An arginine set among hydrophobic side chains, able to offer a partner both a charged tip and an aliphatic stem, was the most distinctive residue of the site on the target, a DUF1722 domain-containing protein from Nitrosopumilus. A 64-residue minibinder against this site was mutated stepwise, and each mutant was compared with the best design so far, here called the incumbent. All structures and effects on binding were computed, and none was tested by experiment.

Target sequence: MLSQDSLKFADIRNYVLERFEDVKTNPSMNKLVKFHTFNKFLFMACSQIELNKLGKIVANQEKLQTKDVLDSYEKHLKNILSKTPTRSRHANVLRRMYGHFNKKIPKSEQKTIEHLISEYQNNNITLSDMLYKLRTITSDIDNMYVVKQSYFLLFADKI

Starting binder sequence: MKTSKQKKYDQKYNFLKINALTAIIMGKKGISFEEALKEVREKYPELQYEGKITEEDYKKNIKF

The two are predicted to dock like this:
């Protein structure tokens, strides 16, 4: 069961959970911070409230041991990944991704992207088409933060 | 027509995408890296990547 059937959210969830098992192998706070950063937009698409909770755990103001931080993070990670993204949450993520690079592109492209996000919100284009367009723009500005996001890689199930 | 810069960016994106899909297939089917990668390359021919994808490079670059 491969590309022609598109990725289901369950497949994405299992991928992220498996990547977290890799974090627990030879664990460090640096690995956890990278994991959190690379999945931030995916988590945002699931739940902003739960993303904020994950962020607090990573900040670790109580200076807990790494193992205890990871145990707490894993519990909340499983919870946030139980929440399937909605169209409006996807639209919010697209706006936040756009905010990372909008000042690096001409105003005419800014207006085009803002229009495309509105078209996605109104169900006039697919998420895959929207993410493909974002990929072409980020290639012009070499934005490696966006291209590394699991959200950007996994929800664009077409090239 | 893609510029040299766009081609380099697309290679990086395709590399990351192929690795993510390979990982998903490995987890889903319980098969080896080599078997899963073969499936990805057959099912997603549009994800062009000029370099060799070794299991060592995959493990370094399958990040979270």
């Amino acid at each position: 069961m491969l590309s022609q059937d598109s990725l289901k959210f369950a497949d994405i969830r299992n991928y992220v959970l498996e990547r977290f098992e890799d974090v627990k192998t030879n664990p460090s706070m640096n690995k956890l911070v990278k994991f959190h950063t690379f999945n931030k937009f995916l988590f945002m698409a699931c739940s902003q409230i739960e993303l904020n909770k994950l962020g607090k755990i990573v900040a670790n103001q109580e200076k807990l041991q790494t193992k205890d931080v990871l145990d707490s993070y894993e519990k909340h990670l499983k919870n946030i990944l139980s929440k399937t993204p909605t169209r409006s949450r996807h639209a919010n993520v697209l706006r936040r991704m756009y905010g990372h690079f909008n000042k690096k592109i001409p105003k005419s492209e800014q207006k085009t992207i803002e229009h495309l996000i509105s078209e996605y919100q109104n169900n006039n284009i697919t998420l895959s088409d929207m993410l493909y367009k974002l990929r072409t723009i980020t290639s012009d500005i070499d934005n490696m933060y966006v291209v590394k996001q699991s959200y950007f890689l996994l929800f664009a199930d077409k090239i | 027509m893609k510029t040299s810069k766009q081609k380099k960016y697309d290679q990086k994106y395709n590399f990351l995408k192929i690795n993510a899909l390979t990982a998903i297939i490995m987890g889903k089917k319980g098969i080896s890296f080599e078997e899963a990668l073969k499936e990805v390359r057959e099912k997603y021919p549009e994800l062009q990547y000029e370099g060799k994808i070794t299991e060592e490079d995959y493990k370094k670059n399958i990040k979270f």

In the starting model, the binder's first helix supplied most of the interface. Its Y13 lay against that arginine, target R135, and its Y9 and K17 formed hydrogen bonds on either side. Farther along, binder I24 met target L7 and Y15, while the binder's terminal F64 reached target V23 and F35.

The first mutant, N14Y, had a predicted binding advantage over the starting design. The asparagine, in the first helix, had only grazed target R135, whereas the tyrosine rested against target I159. An aromatic ring offers a broad surface to a branched hydrocarbon side chain, which plausibly explained the gain. N14Y was carried forward.

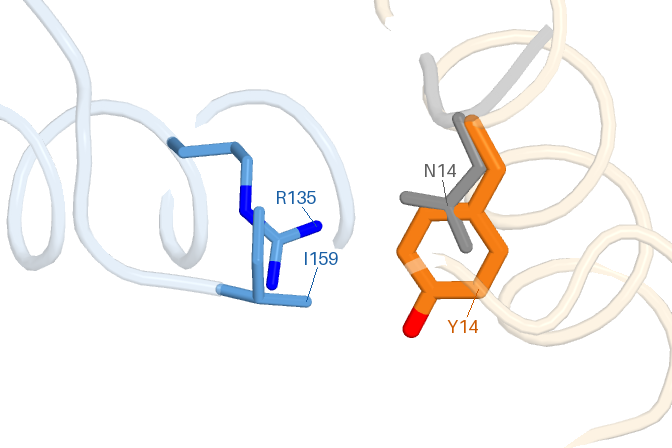
Binder mutation N14Y beside target R135 and I159, with the old side chain in gray, the new one in orange and target residues in blue. Dashes in these pictures mark polar contacts in a single prediction; a bond that most other predictions lack is treated as absent in the text.

As a result of L16T, also in the first helix, predicted affinity fell. Leucine had reached target K148 and L153, but the shorter, more polar threonine kept only L153. Binder Y9 also lost its hydrogen bond and packing with target T138, although binder K5 gained a salt bridge to target D142. Reduced nonpolar coverage was a likely cause, and leucine was retained.

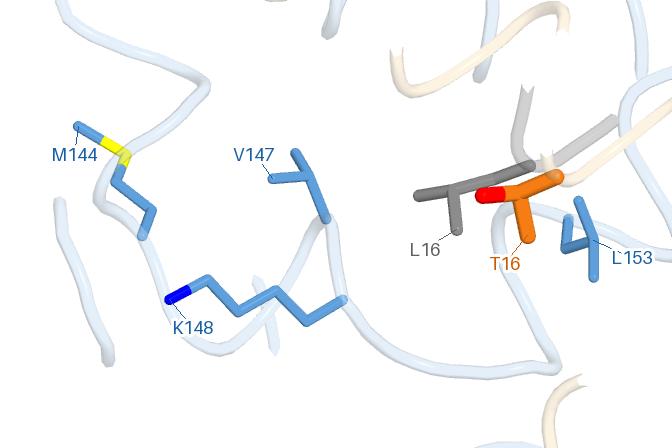
Binder mutation L16T with target M144, V147, K148 and L153.

The I24N/K63A mutant showed greatly reduced modelled binding. In the first helix, I24 had lain against target L7 and Y15; asparagine kept L7 and hydrogen-bonded to the backbone of target D11, but gave up Y15. In the binder's tail, K63 had no steady partner, and alanine only brushed target D22. The lost hydrophobic contact at position 24 seemed the likelier cause, although the mutations were not separated. Neither was kept.

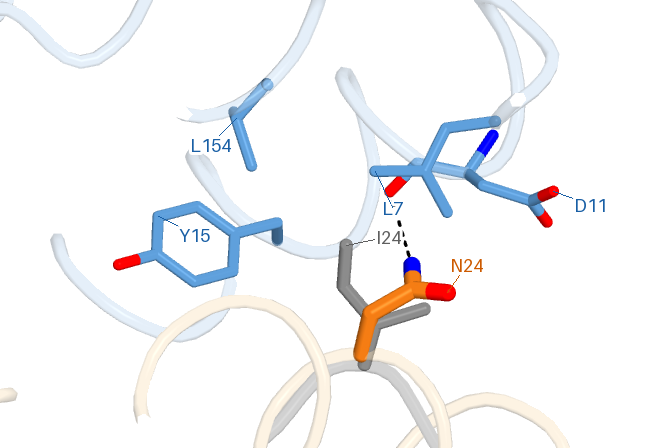
Binder mutation I24N with target L7, D11, Y15 and L154.

Together, K12W and F64M were predicted to make the binder less sticky. Tryptophan extended the first-helix contact with target M144 to V147 and K148, while the terminal methionine kept target F35 and F38 and exchanged K34 for V23. Elsewhere, binder Y9 lost packing with target T138, as did binder Y13 with target V147. The bulky indole may have disturbed its neighbours, or the target's phenylalanines may have preferred an aromatic partner. The incumbent stood.

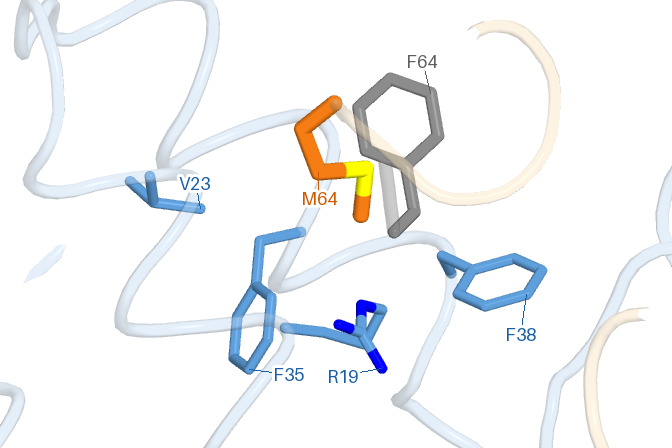
Binder mutation F64M with target R19, V23, F35 and F38, the old binder superimposed on the new pose.

The D10E/E46Y mutant was classed as affinity-reducing in the predictions. D10, in the first helix, had formed a salt bridge with target R135, which the longer glutamate failed to keep despite its identical charge. In the loop after the second helix, Y46 added target K158 to the existing I159 contact, but binder L47 lost its own hold on I159. Either change could have been costly, and both were discarded.

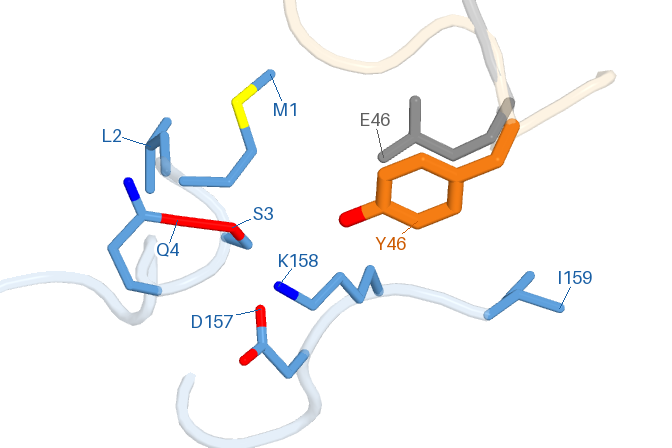
Binder mutation E46Y with target M1 to Q4 and D157 to I159.

Between Y44D/P45R and the incumbent, the computed advantage went to the incumbent by a wide margin. The loop residue Y44 had leaned on target Q4, whereas aspartate scarcely reached target I159; position 45 had no steady contact in either form. The binder shifted, and its E46 and L47 came away from I159. Removing an aromatic ring and a rigid proline together may have reshaped the loop.

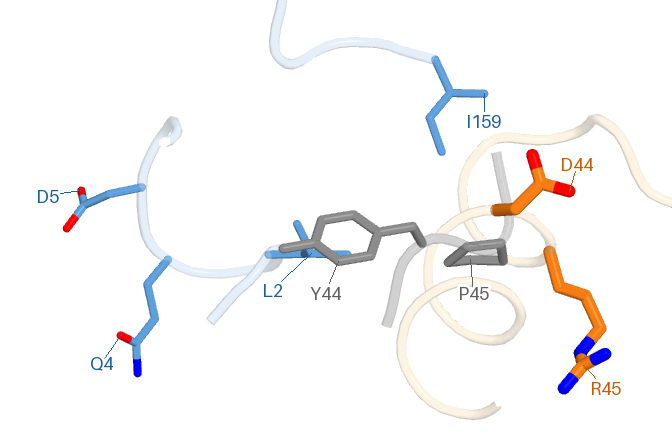
Binder mutations Y44D and P45R with target L2, Q4, D5 and I159.

With Y13L and K43L, the binder gained predicted affinity. L13 kept the tyrosine's contacts with target R135, V147 and F152 and exchanged L153 for I159, which binder K17 now also touched. In the second helix, an unengaged lysine became a leucine that skimmed target M1, L2 and S3. A compact aliphatic residue may have fitted better beside the arginine, but neither mutation could be credited alone. Both joined N14Y in the new incumbent.

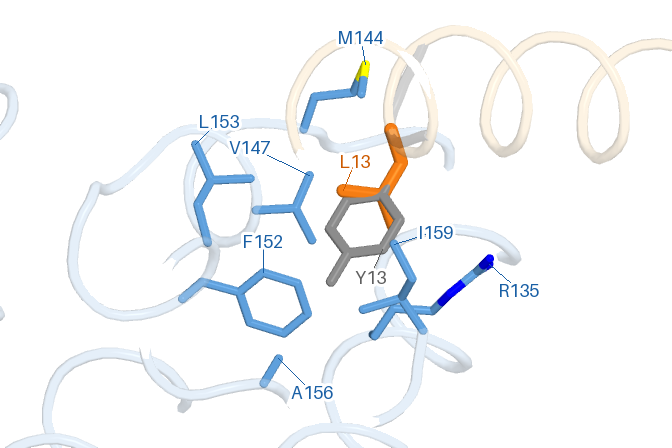
Binder mutation Y13L with target R135, V147, F152, L153 and I159.

The K12R mutant showed essentially unchanged modelled binding. Arginine lay against target M144 just as lysine had, presumably because both offer an aliphatic stem beneath a positive charge. The incumbent kept its lysine.

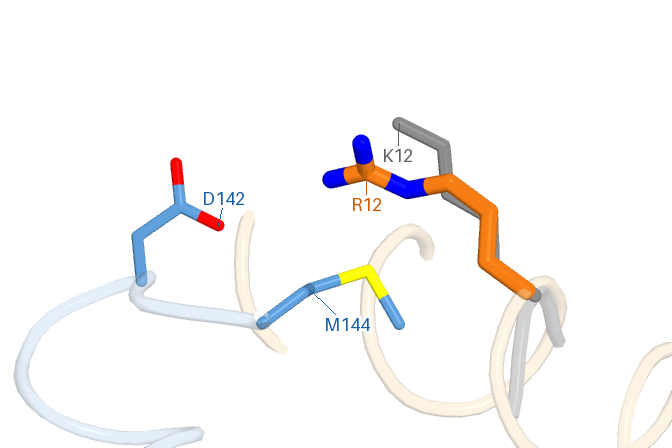
Binder mutation K12R with target D142 and M144.

K63R, in the tail, was predicted to leave the binder less sticky. Lysine had by now settled against target D22, while arginine only grazed target R19, a residue of like charge. Binder F64 lost its contact with R19, and binder Y9 lost those with target D142 and N143. Leaving an acidic neighbour may have contributed, though it did not explain the changes at Y9. The mutation was dropped.

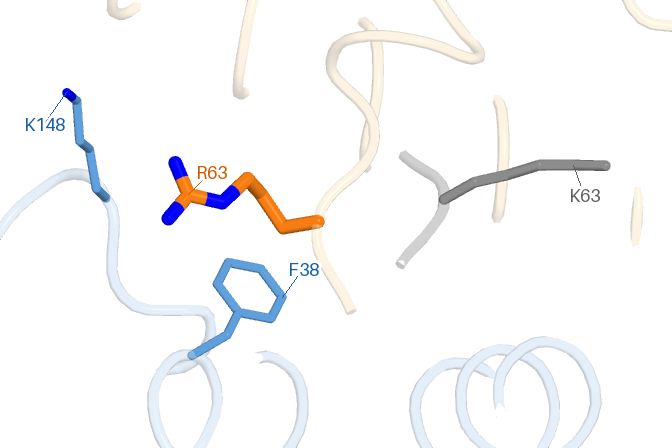
Binder mutation K63R with target F38 and K148, the old binder superimposed on the new pose.

The first-helix pair A20S/K28R was computed to be affinity-neutral. Serine, like alanine, made only glancing contact with target Y15 and L153. Arginine preserved the salt bridge to target D11, though not the lysine's packing against it, and binder Y9 lost its contacts with target D142 and N143. Keeping a small residue at 20 and a positive charge at 28 apparently sufficed, but the incumbent was not replaced.

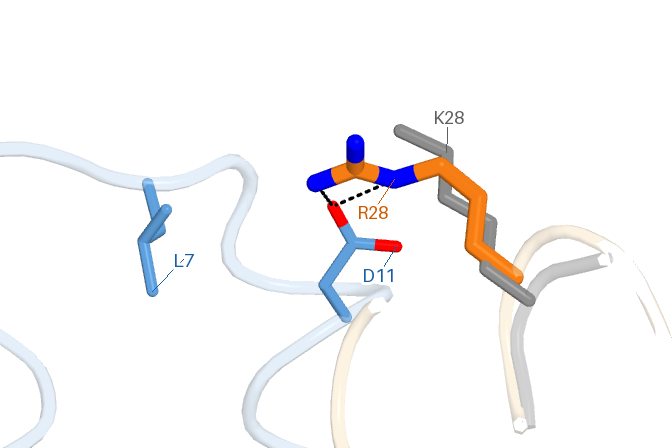
Binder mutation K28R with target L7 and D11.

When L16V/K28M was set against the incumbent, the prediction strongly favored the incumbent. L16 had rested on target L153 and K28 had paired with target D11, but the mutant could not be placed reliably, so its contacts were unknown. Methionine cannot form a salt bridge, and valine is shorter than leucine and less suited to a helix; either might have mattered.

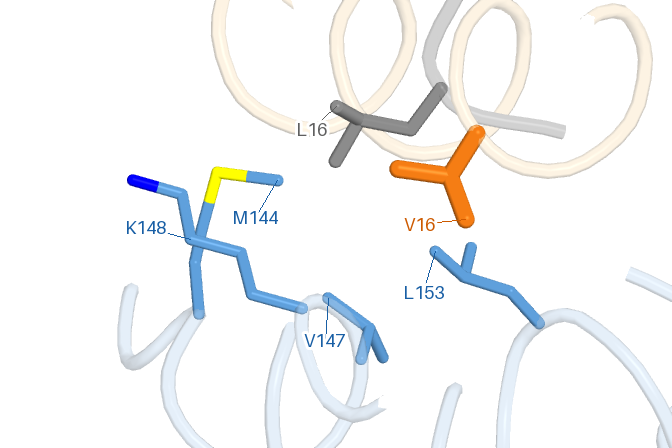
Binder mutation L16V with target M144, V147, K148 and L153, the mutant superimposed on the earlier design's pose.

As a result of Q6I and L13V, both in the first helix, modelled affinity declined. Isoleucine could not reproduce the glutamine's hydrogen bond to target D140. Valine kept target R135, V147 and I159 but no longer reached F152, suggesting that it underfilled the space. The two effects could not be told apart, and neither mutation was kept.

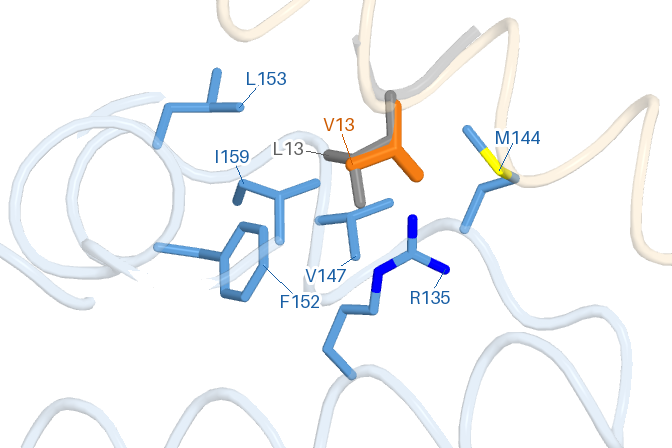
Binder mutation L13V with target R135, V147, F152 and I159.

The Y9A/F64Y mutant showed far weaker predicted binding. Y9 had spread across target T138, S139, D142, N143, M144 and V147, hydrogen-bonding to T138 and the backbone of N143; alanine merely brushed S139. The terminal tyrosine kept target V23, K34 and F35 and added K31, but lost R19 and F38. Removal of the Y9 ring was probably the larger cost, although it was not tested alone. The incumbent remained.

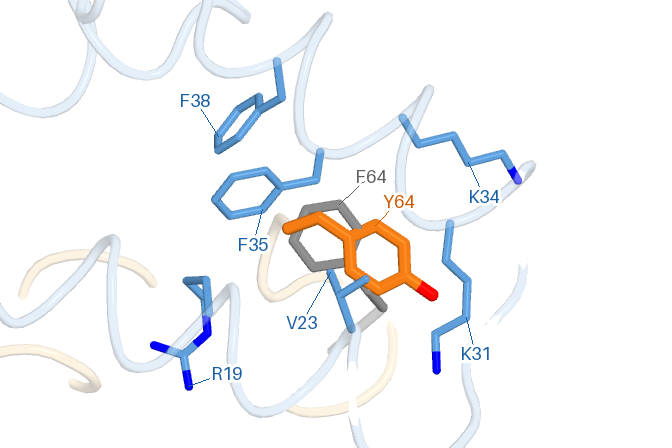
Binder mutation F64Y with target R19, V23, K31, K34, F35 and F38, the old binder superimposed on the new pose.

L16K with L43N rendered the binder much less sticky in the model. Lysine still touched target L153 and asparagine settled against target L2, while binder I62 and F64 lost target R19 and binder K63 lost target D22. Contacts at the mutated positions did not account for so large a drop, though a charge beside L153 was a possible cause. The pair was rejected.

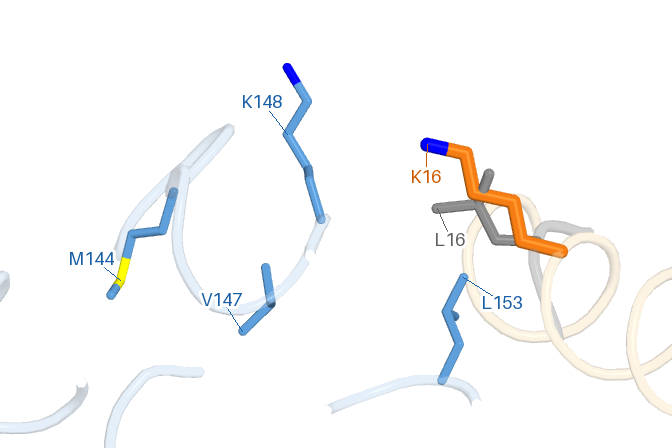
Binder mutation L16K, from the L16K/L43N mutant, with target M144, V147, K148 and L153.

K17W was classed by the prediction as strongly affinity-reducing. The first-helix lysine had hydrogen-bonded to the target backbone at L153 and A156. Tryptophan lost those bonds and lay against target R135, F152 and F155 in a shifted pose, with binder L13 and Y14 parted from target I159. The new packing apparently could not replace a polar anchor, and lysine stayed.

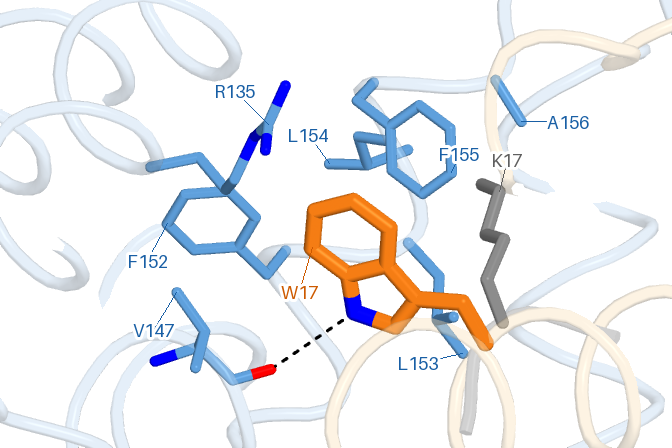
Binder mutation K17W with target R135, F152, L153, F155 and A156.

For P45I against the incumbent, the predicted advantage lay heavily with the incumbent. The loop proline had hardly touched target M1, yet the mutant yielded no dependable binding pose. Direct contact explained little here; proline's restricted backbone may instead have held the loop in shape.

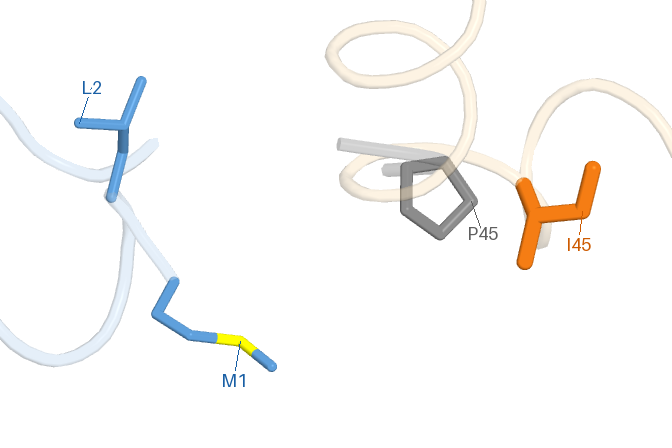
Binder mutation P45I with target M1 and L2.

With L43T and P45F, much of the computed affinity was lost. Threonine rested on target L2, which leucine had only skimmed, but phenylalanine found no steady partner. The pose shifted, loosening binder Y9 from target T138 and N143, and binder K12 from target M144. This again fitted a structural role for proline, without excluding an effect of L43T. Neither mutation was kept.

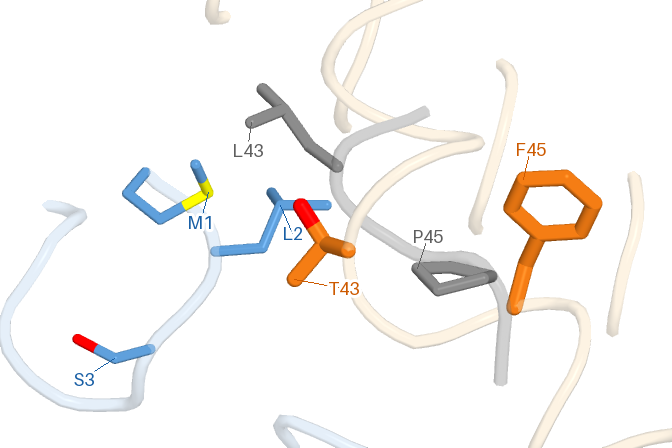
Binder mutations L43T and P45F with target M1, L2 and S3.

The single mutant L16K showed sharply reduced predicted binding. Lysine kept the leucine's contact with target L153, but binder Y9 lost its contacts with target T138 and D142. L16K was therefore damaging even without L43N, perhaps because it put a positive charge on a hydrophobic patch near target K148. Leucine was retained.

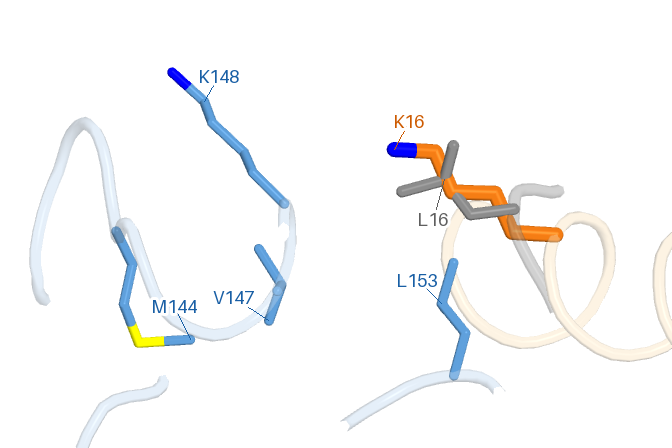
Binder mutation L16K alone, with target M144, V147, K148 and L153.

Q6E was predicted to leave the binder about as sticky as before. It replaced the hydrogen bond to target D140 with a close approach of two negative charges. The contacts did not explain this tolerance, although solvent may have screened the repulsion. Glutamine was kept.

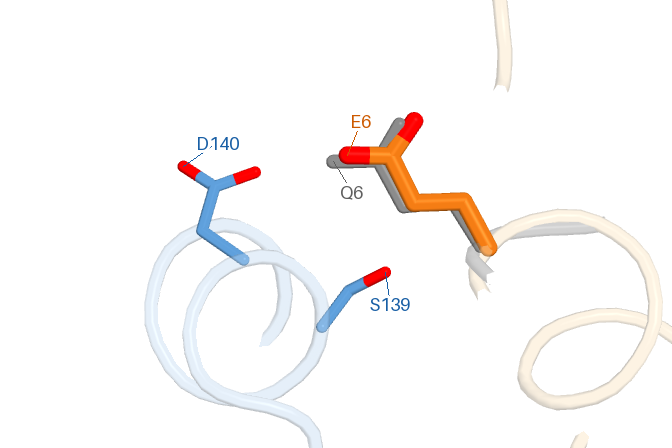
Binder mutation Q6E with target S139 and D140.

The best design overall thus carried Y13L, N14Y and K43L. It was predicted to bind far better than the starting design, and its interface was modelled with confidence.

Final binder sequence: MKTSKQKKYDQKLYFLKINALTAIIMGKKGISFEEALKEVRELYPELQYEGKITEEDYKKNIKF

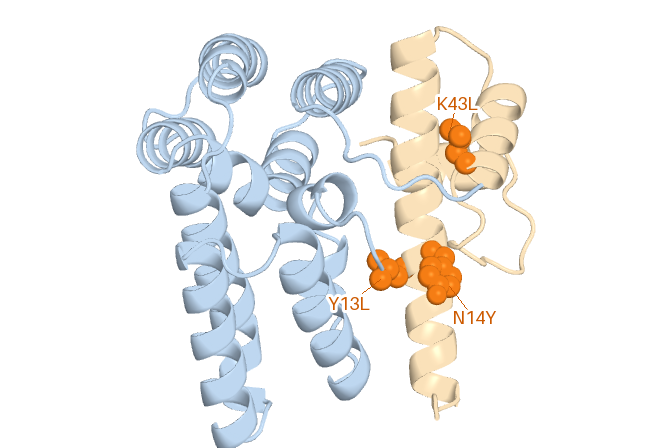
The final complex, with the target in pale blue, the binder in pale orange and side chains that differ from the start as orange spheres.

The predictions favored a binder whose first helix combined hydrophobic packing with polar anchors. The packing came from leucine at 13 against target R135, V147 and F152, tyrosine at 14 against target I159, leucine at 16 on target L153, and isoleucine at 24 on target L7 and Y15. The anchors were tyrosine at 9 around target T138 and N143, lysine at 17 on the target backbone, aspartate at 10 opposite target R135, and a positive residue at 28 opposite target D11. Beyond that helix, the preferred binder had L43, a loop containing Y44 and P45, and a tail with K63 near target D22 and F64 against target F35 and F38. Single mutants supported the preferences at 14, 16, 17, 45 and 63, whereas the others rested on contacts and paired mutations.

The models tolerated glutamate at binder position 6, arginine at 12, and serine at 20 together with arginine at 28. They disfavored polar or charged residues at 16, tryptophan at 17, arginine at 63 and every tested replacement of P45, as well as pairs that shortened the side chain at 9 or 13, made 24 polar or removed the charge at 28.